# An antibody Fv against a trypanosome As/Sb reductase

The binder covered a patch of loops and helices on the As/Sb reductase of Trypanosoma. The heavy chain faced a charged stretch of arginines and aspartates, while the light chain lay across aromatic and polar residues and reached a strand near the N terminus.

Target: MPANYTYMDPSELVALLDDGERCASVAVIDCRDDDRAEGFIVGSVHFPSSSQLERRIHELAASLEEEGRTVIVFHCSFSQVRGPRAANRFAAALREKAICTLSVYVLRGGWNYFYAVYGVSRPELIVQ

Starting Fv: VH: EVQLQQSGPELVKPGASVKISCKASGYTFTSDYINWMKQSPEKSLEWIGEIDPDDGETTDNQKFKAKATLTVDKSSSTAYMQLKSLTSEDSAVYYCAREDLAYWGQGTSVTVSS VL: DIVLTQSPASLAVSLGQRATISCRASESIEHDGTVFLQWYQQKPGQPPKVLIYAGSLLISGVPARFSGSGSGTDFSLNIHPVEEDDIAMYFCQQLLELPYTFGGGTKLEIK

Folding the sequences together gives this model.
């Protein structure tokens, strides 16, 4: 199936997070479970792929709309399987409800790459 | 610490079946896919399939569809692979893996001997 | 199925020198700027260990002397400088399309 999301580089995400106006419209969705305990991107939403995924996706979409989030960035440790699959399911749920105000992305390289680039140089973006 | 602990070596006769276990610990078992690989004596690696432990759904390599059956037991956090109608060509080391095939179990040697 | 062809099958390199291992895919394994290639190291009696994902990104804890490069269908793993601990088999693997497939492997030895 064609991907229903676009990849976003860590630098693009950081630029959005650093933007005083746009940061409020960005939501980072962390699909890790217990490996999130090693550290995570500040302000990210913990959305593990471990349960009633379809029901939880609808709840997530409703919450993000209510908060005015328009740029939704999914990731896992490597963003090769878990994150992309969650992003695709989320995008499909948006289509079913004819929601066109949320743009869906996957963070290229996942947590591993984000931390490699910014973990030391931008510690304020990380909660450990 | 995340661990995938596989069952021990199997020495079996042609035509028999074997069931290999892969016990997960250190993470939520239903949060990630379990993949299975075969490594032949000449060191070639083949992907057998994957299972979603949350609902038990599988995606199988067509080459192994008649040979291997993947299942899970949520209560014991264990994935299983059953190999049936064994022949000498099934003699290999079998691995389970998770997280984009980044974390692998220690392997289970299966030897089919007449 | 996407076929991955590794070369050479065997490689002997002096300590401190560079080892280069090639992986060629039968069709592109790159999509939307993301490369779907992993490199593994396998020592005797051990499972494969992933070193590099997404073609060029290092797994946490892997020394920087390992590097991956390439795009489209042509990829390389470089080890520089080669150390004694690097004696192993090396495999590439694609994650773009099911069934996932592996290269045939390259044995690295120290001469």
């Amino acid at each position: 199936m064609p991907a229903n999301y676009t990849y976003m580089d860590p630098s693009e995400l950081v630029a959005l997070l650093d933007d005083g106006e746009r940061c409020a419209s960005v939501a980072v969705i962390d699909c890790r479970d217990d490996d999130r305990a090693e550290g995570f991107i500040v302000g990210s939403v913990h959305f593990p792929s471990s349960s009633q995924l379809e029901r939880r996706i609808h709840e997530l979409a409703a919450s993000l709309e209510e908060e005015g989030r328009t740029v939704i960035v999914f990731h896992c440790s490597f963003s090769q399987v878990r994150g992309p699959r969650a992003a695709n399911r989320f995008a499909a749920a948006l289509r079913e409800k004819a929601i066109c105000t949320l743009s869906v992305y996957v963070l290229r390289g996942g947590w591993n790459y984000f931390y490699a680039v910014y973990g030391v140089s931008r510690p304020e973006l990380i909660v450990q | 610490e995340v661990q995938l602990q596989q069952s021990g070596p199997e020495l079996v006769k042609p035509g028999a079946s074997v069931k290999i276990s892969c016990k997960a610990s250190g993470y939520t078992f239903t949060s990630d896919y379990i993949n299975w690989m075969k490594q032949s004596p000449e060191k070639s690696l083949e992907w057998i399939g994957e299972i979603d432990p949350d609902d038990g759904e599988t995606t199988d390599n067509q080459k192994f569809k008649a040979k291997a059956t993947l299942t899970v037991d949520k209560s014991s956090s264990t994935a299983y692979m059953q190999l049936k109608s064994l022949t000498s060509e099934d003699s290999a080391v079998y691995y389970c893996a998770r997280e984009d095939l980044a974390y692998w179990g220690q392997g289970t040697s299966v030897t089919v001997s007449s | 199925d996407i076929v991955l062809t590794q070369s050479p099958a065997s490689l002997a390199v002096s300590l401190g020198q560079r080892a280069t291992i090639s992986c060629r895919a039968s069709e592109s394994i790159e999509h939307d700027g993301t490369v779907f290639l992993q490199w593994y190291q396998q020592k005797p009696g051990q499972p494969p260990k992933v070193l590099i994902y997404a073609g060029s990104l290092l797994i946490s804890g892997v020394p920087a002397r390992f590097s991956g490069s390439g795009s489209g269908t042509d990829f390389s793993l470089n080890i520089h400088p080669v150390e004694e601990d690097d004696i192993a088999m090396y495999f590439c693997q694609q994650l773009l399309e099911l069934p996932y497939t592996f290269g045939g492997g390259t044995k690295l030895e120290i001469k």

Every structure and outcome here came from prediction, and no binding was measured. Residues are numbered sequentially along each chain, not by an antibody scheme. Binder residues are labelled heavy or light, and all others belong to the target. The starting Fv served as the first lead.

## The third CDRs and heavy CDR1

Round 1 combined heavy Arg98 to Pro with light Tyr100 to Arg, and the variant was predicted to bind about as well as the current lead. Proline removed a positive charge near Arg82, and light Arg100, like the tyrosine, only grazed Val81. Heavy Glu99 gained a salt bridge to Arg85, but heavy CDR1 lost contacts with Asp33, so gains and losses may have cancelled.

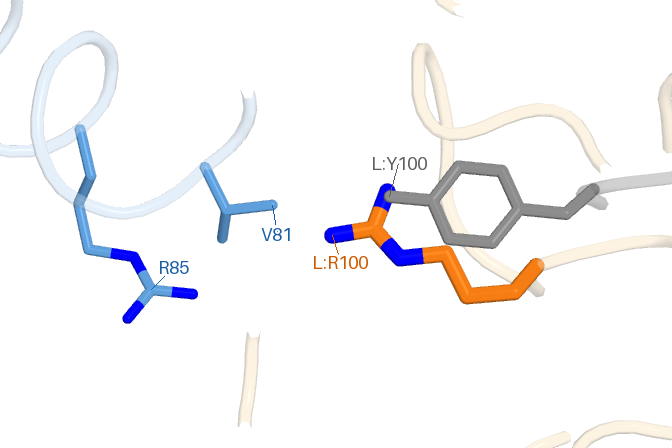
Light Tyr100 to Arg near Val81 and Arg85, with the old side chain gray, the new one orange and target residues blue. The close-ups each come from a single predicted structure, whose polar contacts are dashed; the text counts only contacts that most of the models share.

In round 2, light Leu95 to Val performed on par with the current lead in the model. Valine packed against Gln80, which leucine had hardly reached, but heavy Glu99 lost its salt bridge to Arg82.

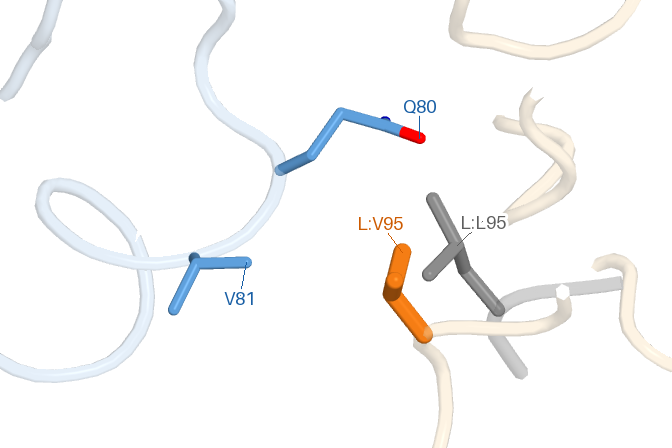
Light Leu95 to Val, with Gln80 and Val81.

Round 3 tried heavy Thr30 to Glu, and the computed consequence was preserved binding. Both side chains only brushed Ser50, so the new charge probably had little to act on.

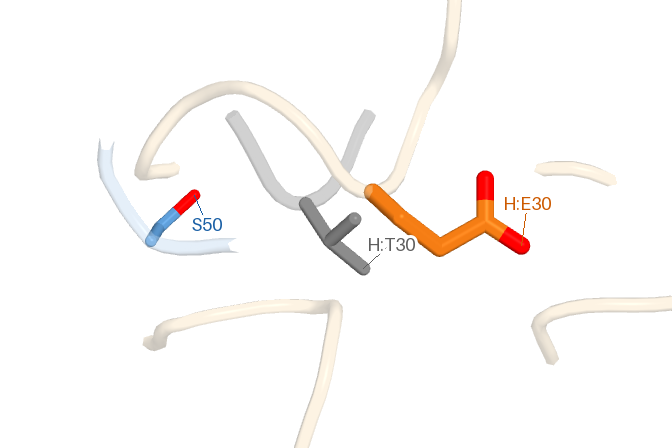
Heavy Thr30 to Glu beside Ser50.

## Both CDR1 loops and heavy CDR3

Round 4 paired heavy Tyr33 to Phe with light Thr34 to Ile, which in the prediction made a far looser binder than the current lead. The new residues still packed on Arg85 and Tyr7, respectively, but each lacked a hydroxyl, and the hydrogen bonds to Arg85 and Arg108 disappeared. Light Asp32 also let go of Tyr7. The lost polar contacts were a plausible cause, though neither mutation was tested alone.

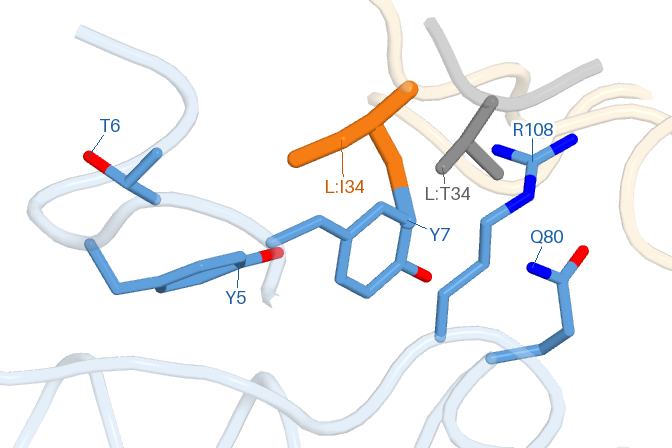
Light Thr34 to Ile among Tyr5, Thr6, Tyr7, Gln80 and Arg108.

With heavy Ala102 to Asp in round 5, modelled binding moved upward, and the variant became the current lead. Aspartate lay against Phe78 just as alanine had, but its neighbours shifted. Heavy Asp100 formed a salt bridge with Arg82, while heavy Glu99 left Ser77 and the like-charged Asp35 to pair with Arg85. The benefit seemed indirect, coming from better placement of the loop's acids.

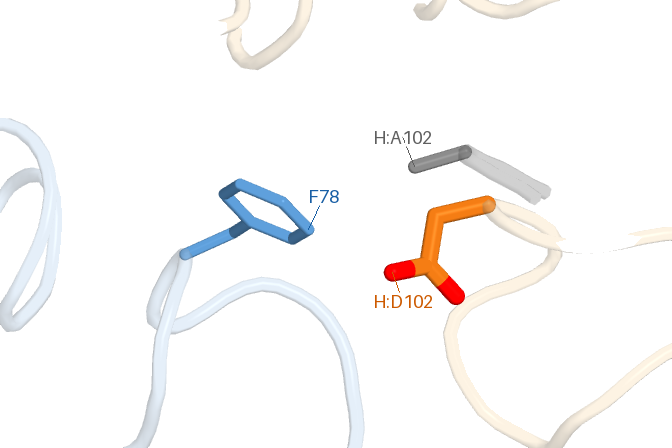
Heavy Ala102 to Asp next to Phe78.

Round 6 introduced heavy Asp32 to Met and light Leu58 to Arg, which left predicted binding essentially as it was. Methionine traded a salt bridge with Arg82 for packing, and heavy Arg98 no longer sat close to that arginine, perhaps in compensation. Light Arg58 kept the backbone hydrogen bond to Asn112.

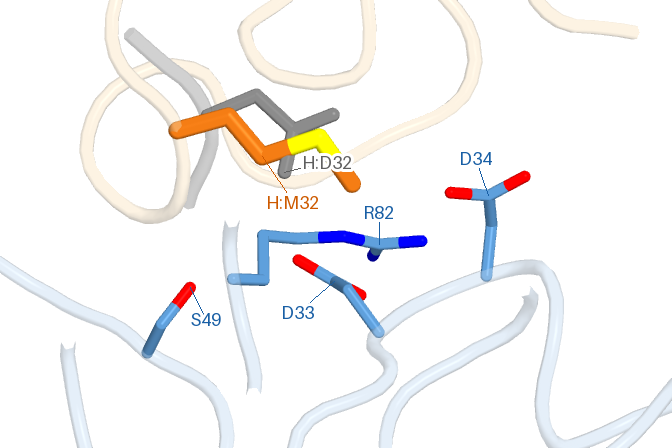
Heavy Asp32 to Met, with Asp33, Asp34, Ser49 and Arg82.

The round 7 variant, heavy Tyr33 to Thr with light Phe36 to Pro, was a weaker predicted binder than the current lead. The tyrosine had packed on Arg85 and, in this lead, hydrogen-bonded to Arg89, whereas threonine scarcely reached Arg85. Proline gave up the phenylalanine's packing on Tyr7 and Gln80. Losing either ring could have been responsible.

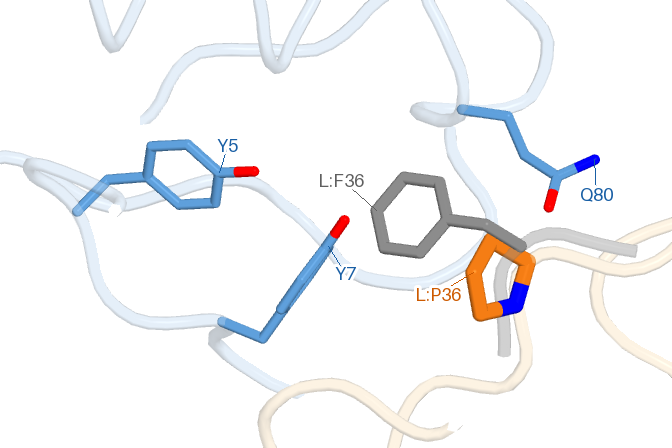
Light Phe36 to Pro near Tyr5, Tyr7 and Gln80.

In round 8, heavy Glu99 to Leu with light Thr34 to Asp performed worse than the current lead in the model. Light Asp34 looked well suited, making a salt bridge to Arg108 and hydrogen bonds to Tyr7 and Gln80. Heavy Leu99, however, lost the Arg85 salt bridge and all steady contact, and heavy CDR3 came off Phe78. Those losses may have outweighed the gains.

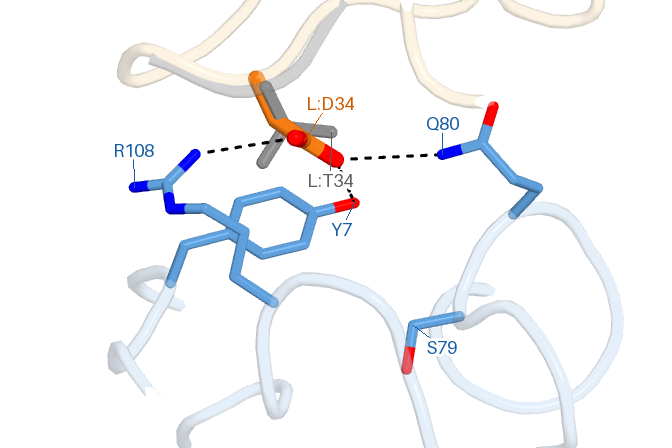
Light Thr34 to Asp with Tyr7, Ser79, Gln80 and Arg108.

For light Phe36 to Leu in round 9, the computed result was preserved binding. Leucine touched Tyr7 and Gln80 only lightly, while light Tyr53 picked up packing on Gln80. An aromatic ring was apparently not essential here.

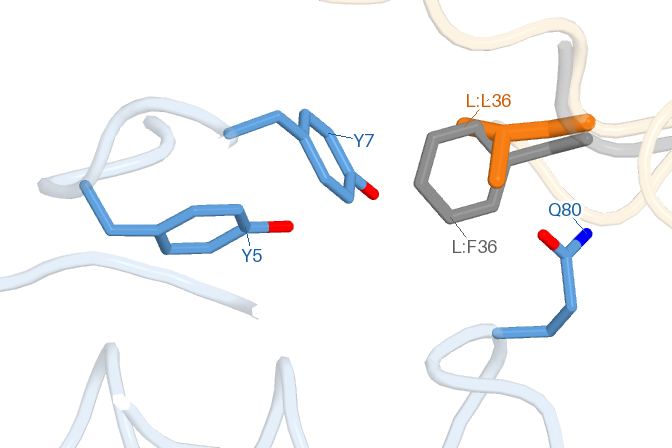
Light Phe36 to Leu near Tyr5, Tyr7 and Gln80.

Round 10 tested heavy Arg98 to Ala, which was expected to make a far looser binder than the current lead. In this lead the arginine formed a salt bridge with Asp34. Alanine lost it, and heavy Glu99 lost its hold on Val81, Arg82 and Arg85. Proline had been tolerated in round 1, but alongside another mutation and in a design without that bridge, so the arginine's value probably depended on context.

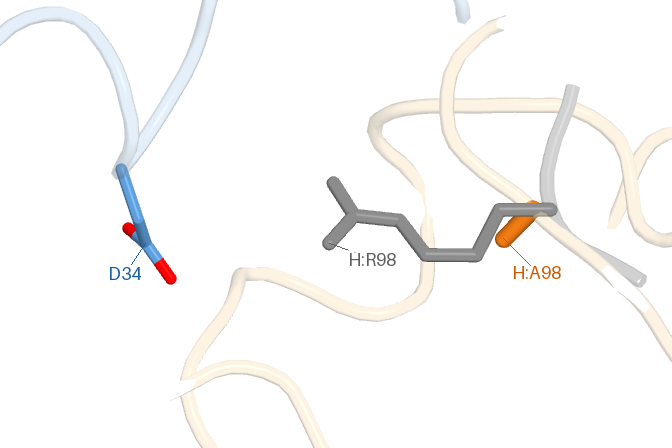
Heavy Arg98 to Ala opposite Asp34.

## The light chain from Tyr7 to Asn112

After light Phe36 to Gly and light Tyr53 to Lys in round 11, modelled binding moved downward. The framework tyrosine had packed on Phe78, Gly109 and Asn112, hydrogen-bonding to the Gly109 backbone and to Asn112. Lysine kept only the Phe78 contact, and glycine lost the packing on Tyr7 and Gln80. The share owed to each mutation was unresolved.

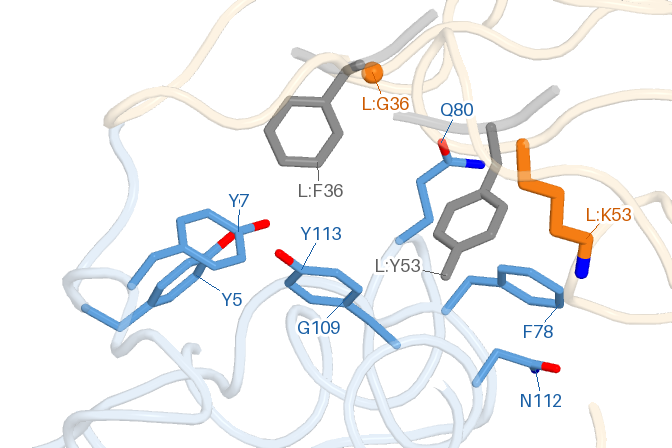
Light Tyr53 to Lys and light Phe36 to Gly, with Tyr5, Tyr7, Phe78, Gln80, Gly109, Asn112 and Tyr113.

Round 12 brought heavy Asp102 to Phe and light Leu58 to Tyr, which sharply weakened predicted binding. Both positions kept their contacts, with Phe78 and Asn112 respectively. Heavy Glu99, though, left Arg85 and returned to the vicinity of Asp35, and heavy Tyr33 lost its hydrogen bond to Arg89. This resembled a reversal of round 5, although light Tyr58 could also have contributed.

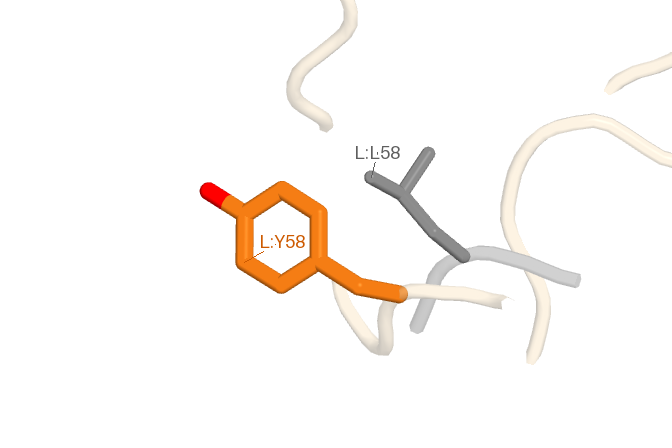
Light Leu58 to Tyr, with no target residue close enough to be drawn.

The round 13 variant, light Asp32 to Ser with light Leu58 to Gln, was a stronger predicted binder and became the current lead. Serine kept the aspartate's contacts with Thr6, Tyr7 and Arg108, and glutamine kept the backbone hydrogen bond to Asn112. These unchanged contacts did not explain the gain.

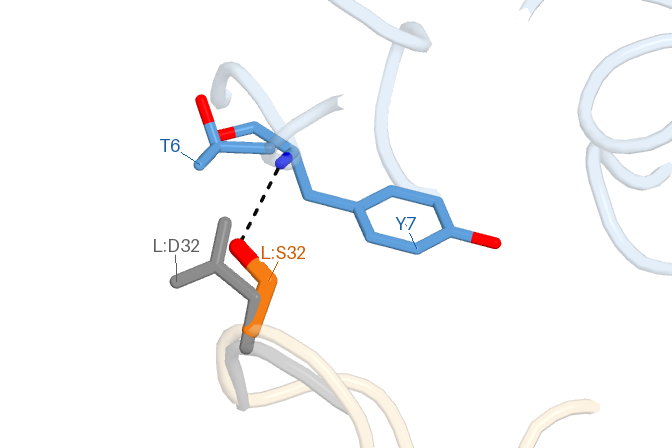
Light Asp32 to Ser against Thr6 and Tyr7.

In round 14, light Ile59 to Val performed on par with the current lead in the model. The smaller side chain still packed on Phe78. Light Ser60 gained a backbone hydrogen bond to Asn112, while heavy Asp100 lost contact with Phe78.

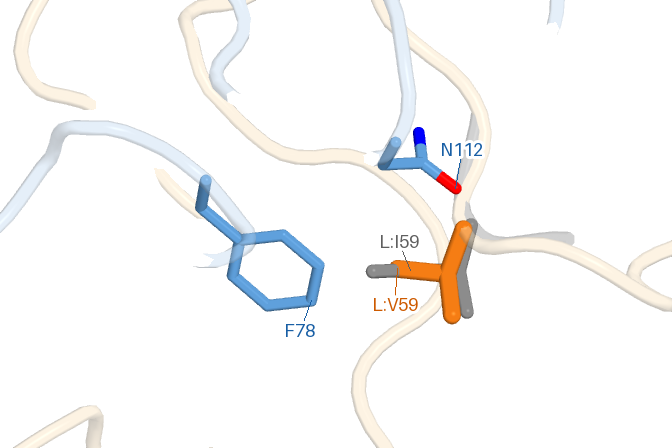
Light Ile59 to Val with Phe78 and Asn112.

Round 15 combined light Val35 to His with light Phe36 to Val, and the computed consequence was weakened binding. His35 lost the backbone hydrogen bond to Gln80, and Val36 left Tyr7 and only grazed Gln80. Round 9 had shed that same bond without penalty, so its loss alone was an unlikely explanation.

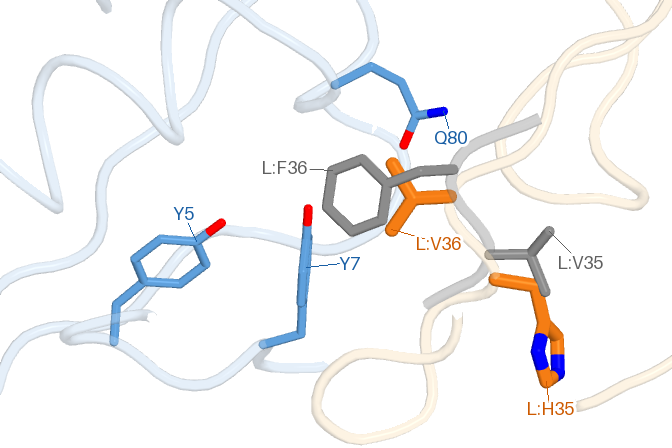
Light Phe36 to Val and light Val35 to His near Tyr5, Tyr7 and Gln80.

Round 16 paired light Val35 to Asn with light Ile59 to Val, which in the prediction made a tighter binder, and both were kept. Asn35 retained the backbone hydrogen bond to Gln80, Val59 stayed on Phe78, and heavy Thr30 gained a backbone hydrogen bond to Ser50. Since Val59 alone had been neutral, the gain pointed to Asn35, by itself or in combination, though its contacts offered no clear reason.

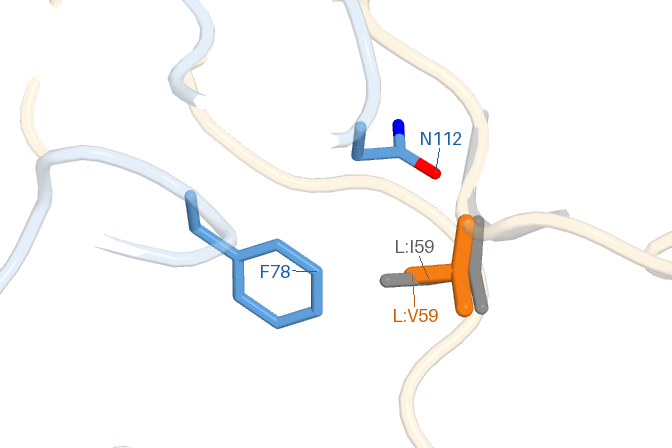
Light Ile59 to Val beside Phe78 and Asn112.

## The interface as a whole

The round 16 design was the best overall, with a confidently modelled interface and far better predicted binding than the start. It carried heavy Ala102 to Asp, together with light Asp32 to Ser, Val35 to Asn, Leu58 to Gln and Ile59 to Val.

Final Fv: VH: EVQLQQSGPELVKPGASVKISCKASGYTFTSDYINWMKQSPEKSLEWIGEIDPDDGETTDNQKFKAKATLTVDKSSSTAYMQLKSLTSEDSAVYYCAREDLDYWGQGTSVTVSS VL: DIVLTQSPASLAVSLGQRATISCRASESIEHSGTNFLQWYQQKPGQPPKVLIYAGSLQVSGVPARFSGSGSGTDFSLNIHPVEEDDIAMYFCQQLLELPYTFGGGTKLEIK

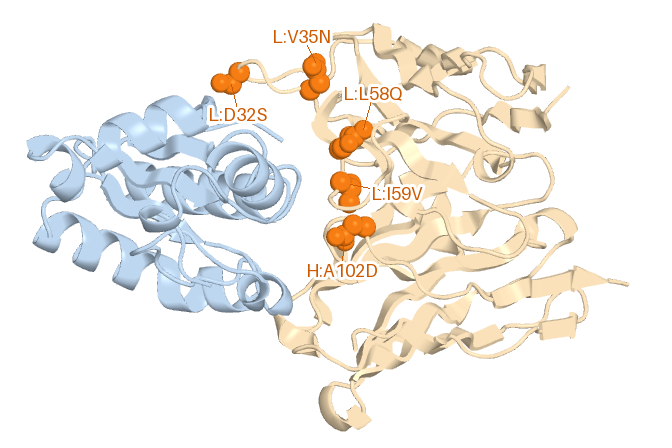
The final complex, with the target pale blue, the binder pale orange and the side chains that differ from the start as orange spheres.

On the heavy side, the predictions favored matched charges: Arg98 against the target's Asp34, Glu99 against its Arg85 and Asp100 against its Arg82, with heavy Asp102 apparently supporting that arrangement. They also favored keeping heavy Tyr33, whose ring lay on Arg85 and whose hydroxyl reached Arg89.

On the light side, they favored Tyr53 against the target's Phe78 and Asn112, a hydrogen-bonding residue at light 34 facing Arg108, and Phe or Leu at light 36 near Tyr7 and Gln80. Neutral polar residues at light 32, 35 and 58 featured in the best design, and either Ile or Val served at light 59.

The clearest change to avoid was trimming heavy Arg98 once it had paired with Asp34. On the evidence of paired mutations only, the predictions also argued against removing the hydroxyls at heavy 33 and light 34, putting large hydrophobic residues at heavy 99 or 102, replacing light Tyr53, and shrinking light 36 below leucine.